Designing a nanobody against an SMI1/KNR4 family protein

This site on an SMI1/KNR4 family protein from Flavobacteriaceae mixes lysines and arginines with small polar residues, hydrophobic side chains and glycine-rich loop backbone. A binder has to accommodate the charges and cover the nonpolar surface without leaving buried polar groups unpaired.

Target: MPFPLDMQYIDEAEQELGTRFPASFRNRMAHENGGEVATDDDEWILFPFFDRTDKKRISRTCNHIVLETQKAREWQGFPVEAVAIASNGLGDMLVLLPAEGDNTIWAQQFICGAMKVVKPK

Starting nanobody: QVQLQESGGGLVQAGGSLRLSCAASGITISSANMAWYRQTPGKQRERIAIIYTDGDTDYVDSVKGRFTISRDDAKNTMYLQMNSLIPEDTAVYYCNLLDLTDETLEEFWGRGTQVTVSS

The two are predicted to dock like this:
């Protein structure tokens, strides 16, 4: 079960990525750092923000958004500014595209080196 | 220098079992999260099982009840017991170690071992 999250760790991730998350995403993750989300055709597991509050949180949040985004940016075809926020366990990623402009999360799906955009609910 | 060596892969008929091993050197596995990933051609690696430093485990739905991750601290080795194998389990399986002793989270990978499940 994901833990509540101190906002300072979200602030740190934003600094490291050079971007800002939508307020709705920040609030959701502050209450439940990770967990499941659904889109029309798929279920996703959110990557957590890295929470260094104690050893258990470090262990449970080490697959965090910043690390997973850095890994994803090494793949051919991953947009330079995209932030990986979730995985579906099939190799696809749900991504945030900061250029989309509002608090709505926009999703893209990587399949065989190609990107697809999956609009959030 | 940390090294991870997978073994135990091979060809097996559907319904069969395999046990994968990942022997670590240069680091004590008890200080790390360890995981098994698998990769099919044209797809990204997916994590299918993880064992945390406190011994708790987690699995993706497609392998729950069939696969069991474990570790043996005396042998500094992680295992994946794979039962009731199906052709969809065919993949290269990778050992992953994430060292939790500092905030930079150093990650290590094995070279991978092929598992092929035939009908």
């Amino acid at each position: 079960m994901p833990f509540p999250l101190d906002m300072q760790y979200i602030d740190e991730a934003e600094q490291e990525l050079g971007t800002r998350f939508p307020a709705s995403f920040r609030n959701r993750m502050a209450h439940e750092n990770g967990g499941e989300v659904a889109t029309d055709d798929d279920e996703w597991i959110l990557f957590p923000f890295f929470d260094r509050t104690d050893k258990k949180r470090i262990s449970r949040t080490c697959n965090h958004i910043v690390l997973e985004t850095q890994k994803a940016r090494e793949w051919q075809g991953f947009p330079v500014e995209a932030v990986a926020i979730a995985s579906n366990g099939l190799g696809d990623m749900l991504v945030l595209l900061p250029a989309e402009g509002d608090n709505t999360i926009w999703a893209q799906q990587f399949i065989c080196g190609a990107m697809k955009v999956v609009k959030p609910k | 220098q940390v090294q991870l060596q997978e073994s135990g892969g091979g060809l097996v008929q559907a319904g069969g079992s395999l046990r994968l091993s990942c022997a670590a050197s240069g680091i004590t596995i008890s200080s790390a999260n360890m995981a098994w990933y698998r990769q099919t051609p044209g797809k990204q690696r997916e994590r299918i099982a993880i064992i945390y430093t406190d011994g708790d485990t987690d699995y993706v739905d497609s392998v729950k009840g069939r696969f069991t991750i474990s570790r043996d601290d005396a042998k500094n080795t992680m295992y994946l017991q794979m039962n009731s194998l199906i052709p969809e389990d065919t993949a290269v399986y990778y050992c992953n170690l994430l060292d939790l002793t500092d905030e930079t989270l150093e990650e290590f990978w094995g070279r991978g071992t092929q598992v092929t499940v035939s009908s």

All structures and effects on binding here come from computer prediction, not measurement. Numbering is sequential along each chain, without an antibody scheme. Replacements are always in the binder, and each mutant is built on and compared with the template, the best design so far.

1. Problem: N33 in CDR1 hydrogen-bonds to target S59, while in CDR2, Y52 rests on target S59 and R60, and D54 forms a salt bridge with that arginine. What follows from N to H at position 33, Y to V at 52 and D to Y at 54? Solution: Predicted affinity decreases sharply, and no reliable binding mode emerges. Three contacts are altered together, so none can be singled out.

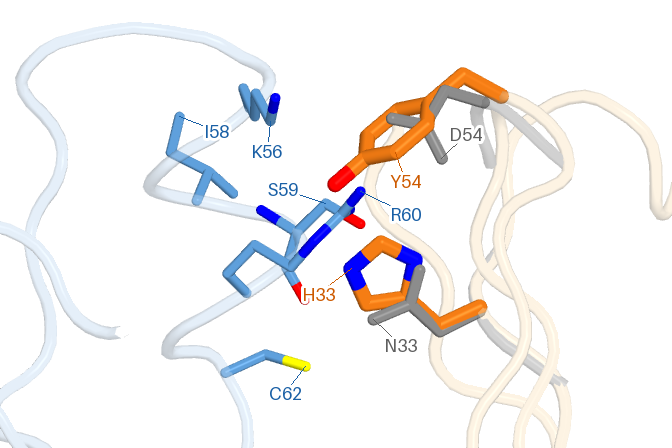
D to Y at 54 and N to H at 33, overlaid on the template pose near target S59 and R60, with old side chains gray, new ones orange and target residues blue. In every panel, a dashed line is a polar contact in that particular model; some don't hold up in repeat predictions, and the text doesn't count them.

2. Problem: Y52 lies against target S59 and R60, and E107 in CDR3 pairs with target K71. How do Y to R at position 52 and E to Q at 107 fare? Solution: Predicted affinity decreases steeply, with no dependable pose. Repulsion from target R60 and a lost charge pair are both plausible causes.

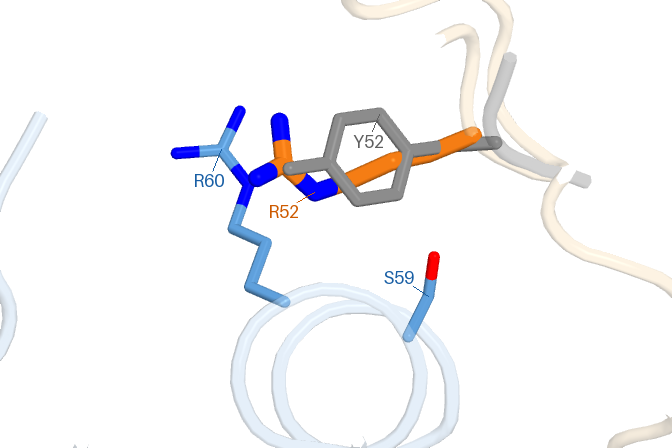
Y to R at 52, beside target S59 and R60.

3. Problem: N33 hydrogen-bonds to both the side chain and backbone of target S59. What does N to L at position 33 do? Solution: A large decrease in predicted affinity leaves the placement uncertain. Leucine is similar in size but its side chain cannot hydrogen-bond, suggesting that the amide matters.

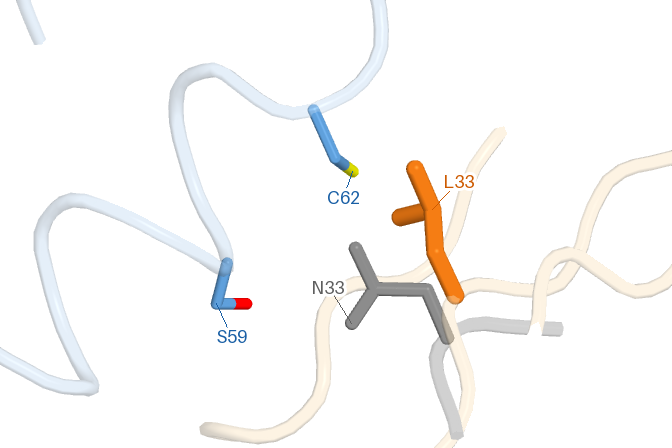
N to L at 33, near target S59 and C62.

4. Problem: D54 and E107 pair with target R60 and K71, and L105 in CDR3 touches target F50 and C62. What about D to Y at position 54, L to Y at 105 and E to Y at 107? Solution: Predicted affinity decreases greatly, and the complex cannot be modelled convincingly. The rings probably cannot compensate for two lost salt bridges.

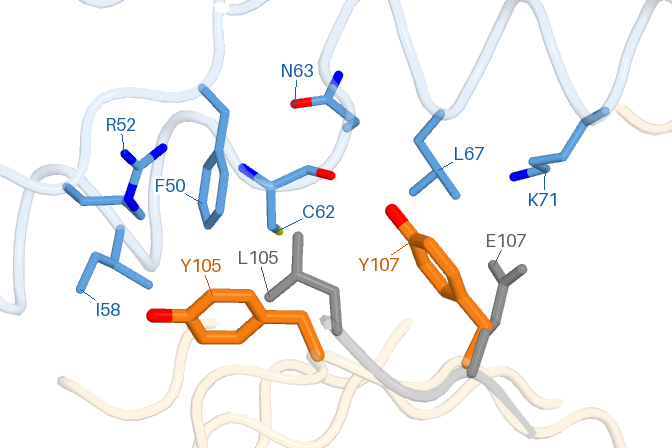
L to Y at 105 and E to Y at 107, overlaid on the template pose near target F50, C62 and K71.

5. Problem: In CDR3, L100 contacts target S59 and C62, L105 meets target F50 and C62, and E107 pairs with target K71. What comes of L to R at position 100, L to S at 105 and E to V at 107? Solution: Predicted affinity decreases sharply, without a trustworthy pose. Losing nonpolar packing and making the loop more positive could each contribute.

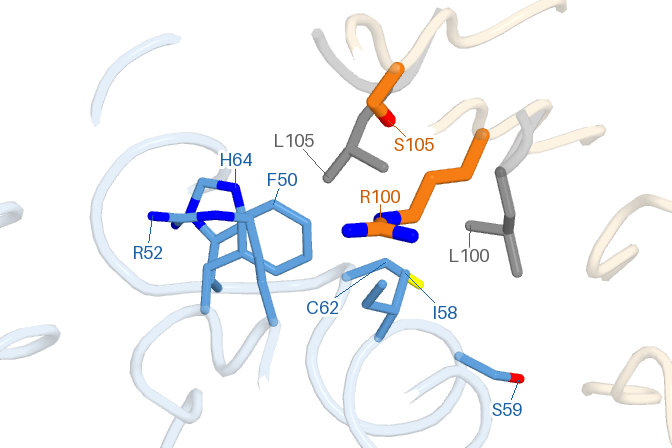
L to R at 100 and L to S at 105, overlaid on the template pose near target F50, S59 and C62.

6. Problem: Y52 rests on target S59 and R60, while T53 only grazes target S59. What happens with Y to F at position 52 and T to Y at 53? Solution: Predicted affinity increases greatly, and this mutant becomes the template. F52 keeps the same partners, while Y53 spreads across target K55, K56 and S59, plausibly covering the lysines' hydrocarbon stems. Framework E46 gains hydrogen bonds to the backbone of target G89, L90 and G91, although L105 leaves target C62.

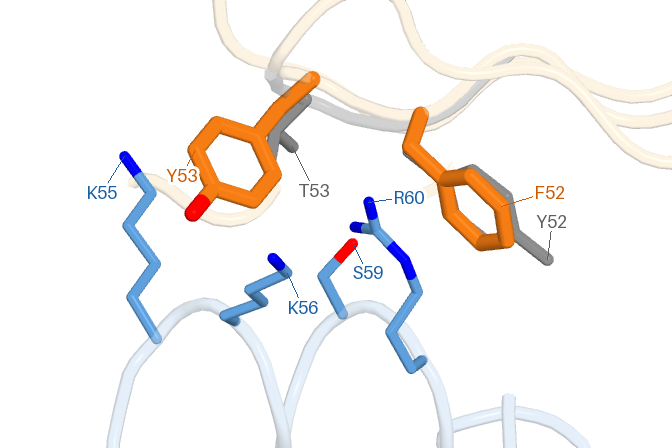
Y to F at 52 and T to Y at 53, against target K55, K56, S59 and R60.

7. Problem: Y53 covers target K55, K56 and S59. What is the effect of Y to V at position 53? Solution: Predicted affinity decreases steeply. Valine merely brushes target S59, apparently too short to reach the lysines. Distant contacts also disappear, including the salt bridge from framework K43 to target D92.

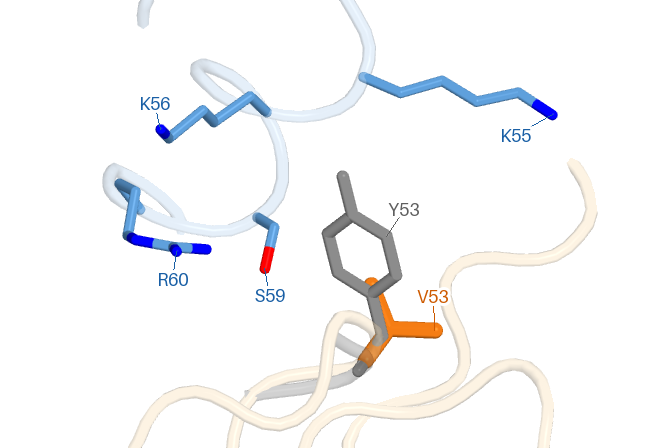
Y to V at 53, near target K55, K56 and S59.

8. Problem: F52 touches target S59 and R60, Y53 target K55, K56 and S59, and L105 target F50 and I58. How do F to Y at position 52, Y to I at 53 and L to V at 105 fare? Solution: The decrease in predicted affinity is large. The binder shifts, leaving Y52 on target R60, I53 on target S59, and V105 on target F50 and C62. The uncovered lysines are a likely factor.

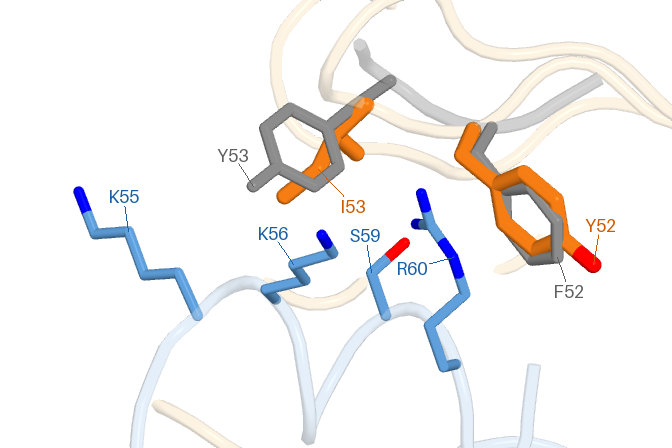
Y to I at 53 and F to Y at 52, near target K55, K56, S59 and R60.

9. Problem: With Y53 spanning target K55, K56 and S59, what does Y to H at position 53 do? Solution: Predicted affinity decreases, though less than with valine. Histidine retains only target K55, suggesting that a smaller ring does part of tyrosine's job.

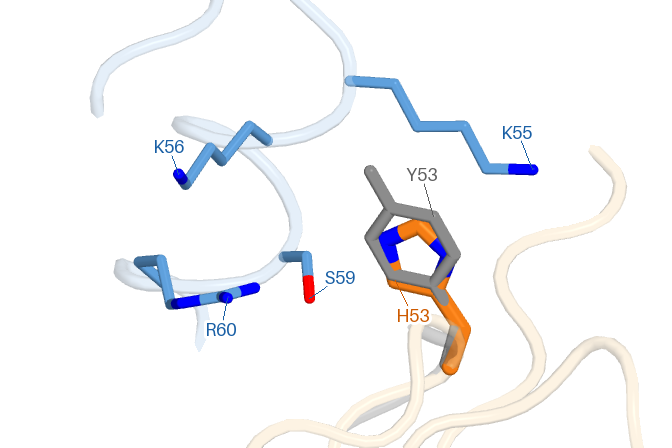
Y to H at 53, beside target K55, K56 and S59.

10. Problem: D54 and E107 form salt bridges with target R60 and K71. What follows from D to A at position 54 and E to L at 107? Solution: Predicted affinity decreases sharply. A54 makes no lasting contact, and L107 just grazes target L67. At least one of the two charge pairs appears important.

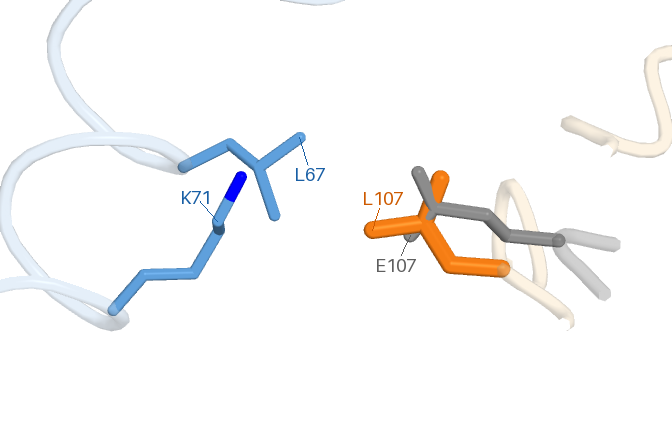
E to L at 107, near target L67 and K71.

11. Problem: F52 meets target S59 and R60, T104 in CDR3 has no stable partner, and L105 touches target F50 and I58. What about F to Y at position 52, T to S at 104 and L to V at 105? Solution: Predicted affinity decreases. In a shifted pose, Y52 keeps only target R60, S104 brushes target F50, and V105 touches target F50 and C62. K43 loses its hold on the target's glycine-rich loop, which may explain the drop.

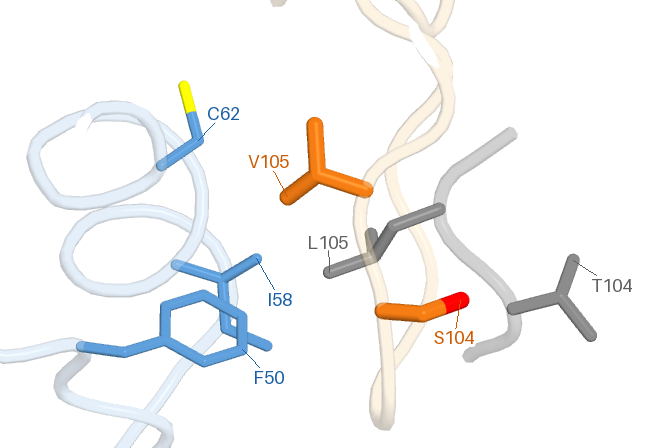
L to V at 105 and T to S at 104, near target F50, I58 and C62.

12. Problem: N33 hydrogen-bonds to target S59, and Y53 covers target K55, K56 and S59. What comes of N to L at position 33 and Y to S at 53? Solution: Predicted affinity decreases greatly, and no credible pose is found. This fits the earlier losses at each position.

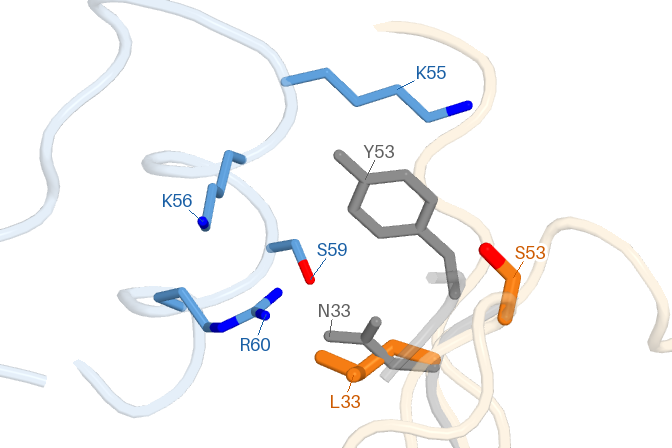
Y to S at 53 and N to L at 33, overlaid on the template pose near target K55, K56 and S59.

13. Problem: L98 in CDR3 sits against target C62. What does L to H at position 98 do? Solution: Predicted affinity increases, making this the template. H98 still touches target C62, while framework Y37 and R47 gain hydrogen bonds to target N63, and E46 loses one to target G89. A more polar side chain may suit this partly polar loop.

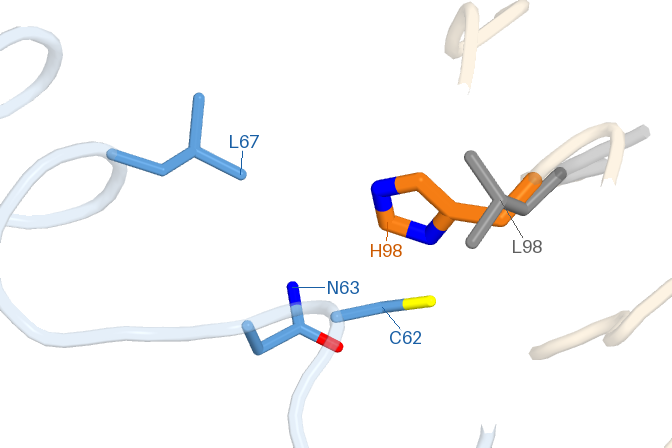
L to H at 98, beside target C62, N63 and L67.

14. Problem: N33 hydrogen-bonds to and rests on target S59, and F52 contacts target S59 and R60. How do N to V at position 33 and F to Y at 52 fare? Solution: Predicted affinity decreases steeply. Y52 keeps both partners, whereas V33 touches target S59 and C62 without hydrogen bonding. The bonds to target N63 also vanish. The missing amide is the likelier cause, though it is not isolated here.

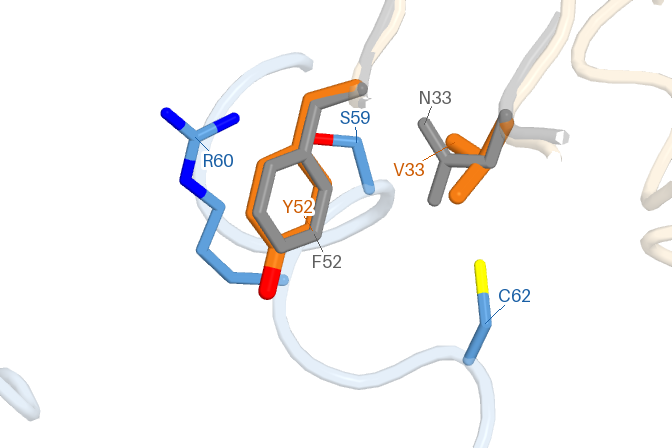
N to V at 33 and F to Y at 52, near target S59, R60 and C62.

15. Problem: N33 hydrogen-bonds to target S59, L100 rests on that serine, and L105 contacts target F50, I58 and C62. What happens with N to L at position 33, L to M at 100 and L to S at 105? Solution: There is a large decrease in predicted affinity. The binder moves, placing L33 on target C62 and both M100 and S105 on target F50. S105 hydrogen-bonds to target H64, apparently too little to offset the contacts lost by position 33 and K43.

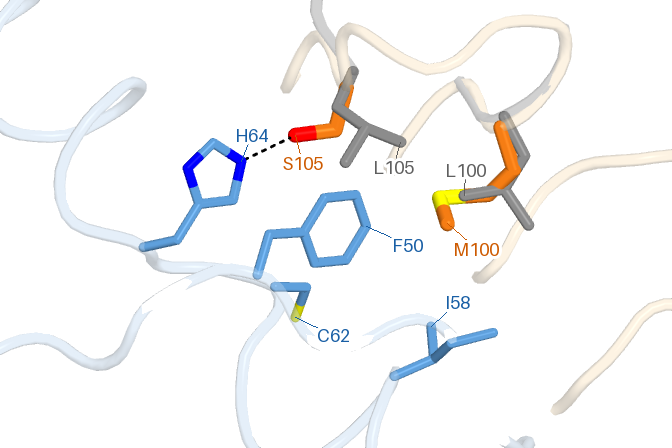
L to S at 105 and L to M at 100, with the template overlaid on the new pose near target F50, I58, C62 and H64.

16. Problem: F52 lies on target S59 and R60, and Y53 on target K55, K56 and S59. What follows from F to Y at position 52 and Y to I at 53? Solution: Predicted affinity decreases sharply. The pose shifts, Y52 retains only target R60, and I53 scarcely reaches target S59. As with valine, a branched side chain seems a poor substitute for the ring at 53.

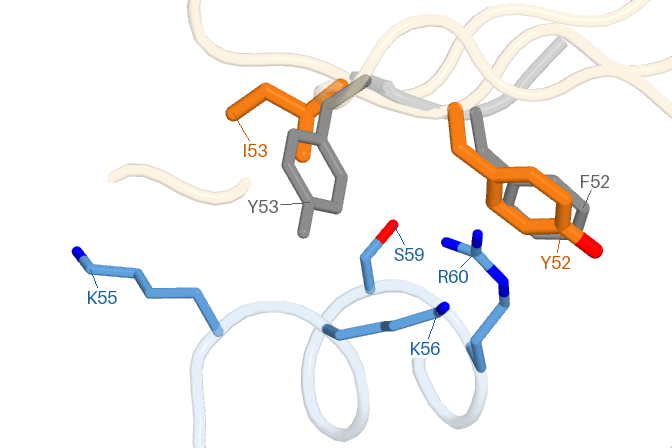
Y to I at 53 and F to Y at 52, beside target K55, K56, S59 and R60.

17. Problem: H98 touches target C62, D102 in CDR3 has no steady partner, and L105 meets target F50, I58 and C62. What about H to N at position 98, D to G at 102 and L to F at 105? Solution: Predicted affinity increases, and all three are kept. N98 stays on target C62, G102 brushes target I58, and F105 contacts target F50, C62, H64 and L67. The ring's broader coverage is a plausible reason, but the replacements are not tested separately. The hydrogen bonds to target N63 disappear, so they seem dispensable.

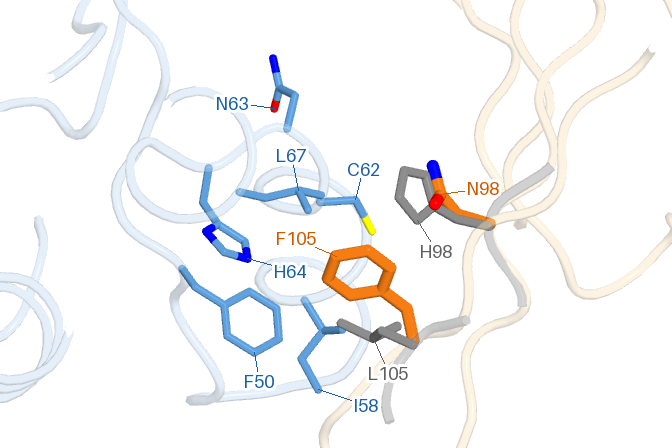
L to F at 105 and H to N at 98, among target F50, C62, H64 and L67.

This last mutant is the best overall, with a confidently modelled interface and much higher predicted affinity than the start. It carries the replacements F52, Y53, N98, G102 and F105.

Final nanobody: QVQLQESGGGLVQAGGSLRLSCAASGITISSANMAWYRQTPGKQRERIAIIFYDGDTDYVDSVKGRFTISRDDAKNTMYLQMNSLIPEDTAVYYCNLNDLTGETFEEFWGRGTQVTVSS

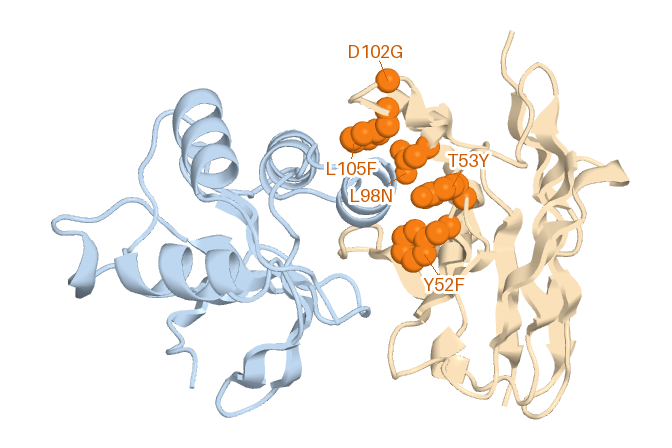
The final complex, with the target pale blue, the binder pale orange and side chains that differ from the start as orange spheres.

The predictions favor an amide at binder position 33 for target S59, phenylalanine at 52 against target R60, and tyrosine at 53 across target K55 and K56. They favor a polar residue at 98 beside target C62, and the best design has a large hydrophobic side chain at 105 near target F50 and L67. It also keeps acids at 54, 56, 103 and 107 facing target R60, R52 and K71, and framework K43, Q44 and E46 around target G91, though none of these is tested alone. The predictions disfavor aliphatic residues at 33 and smaller side chains at 53, along with combinations that shrink 105, remove the acid at 54 or 107, or add arginine near the target's basic helix.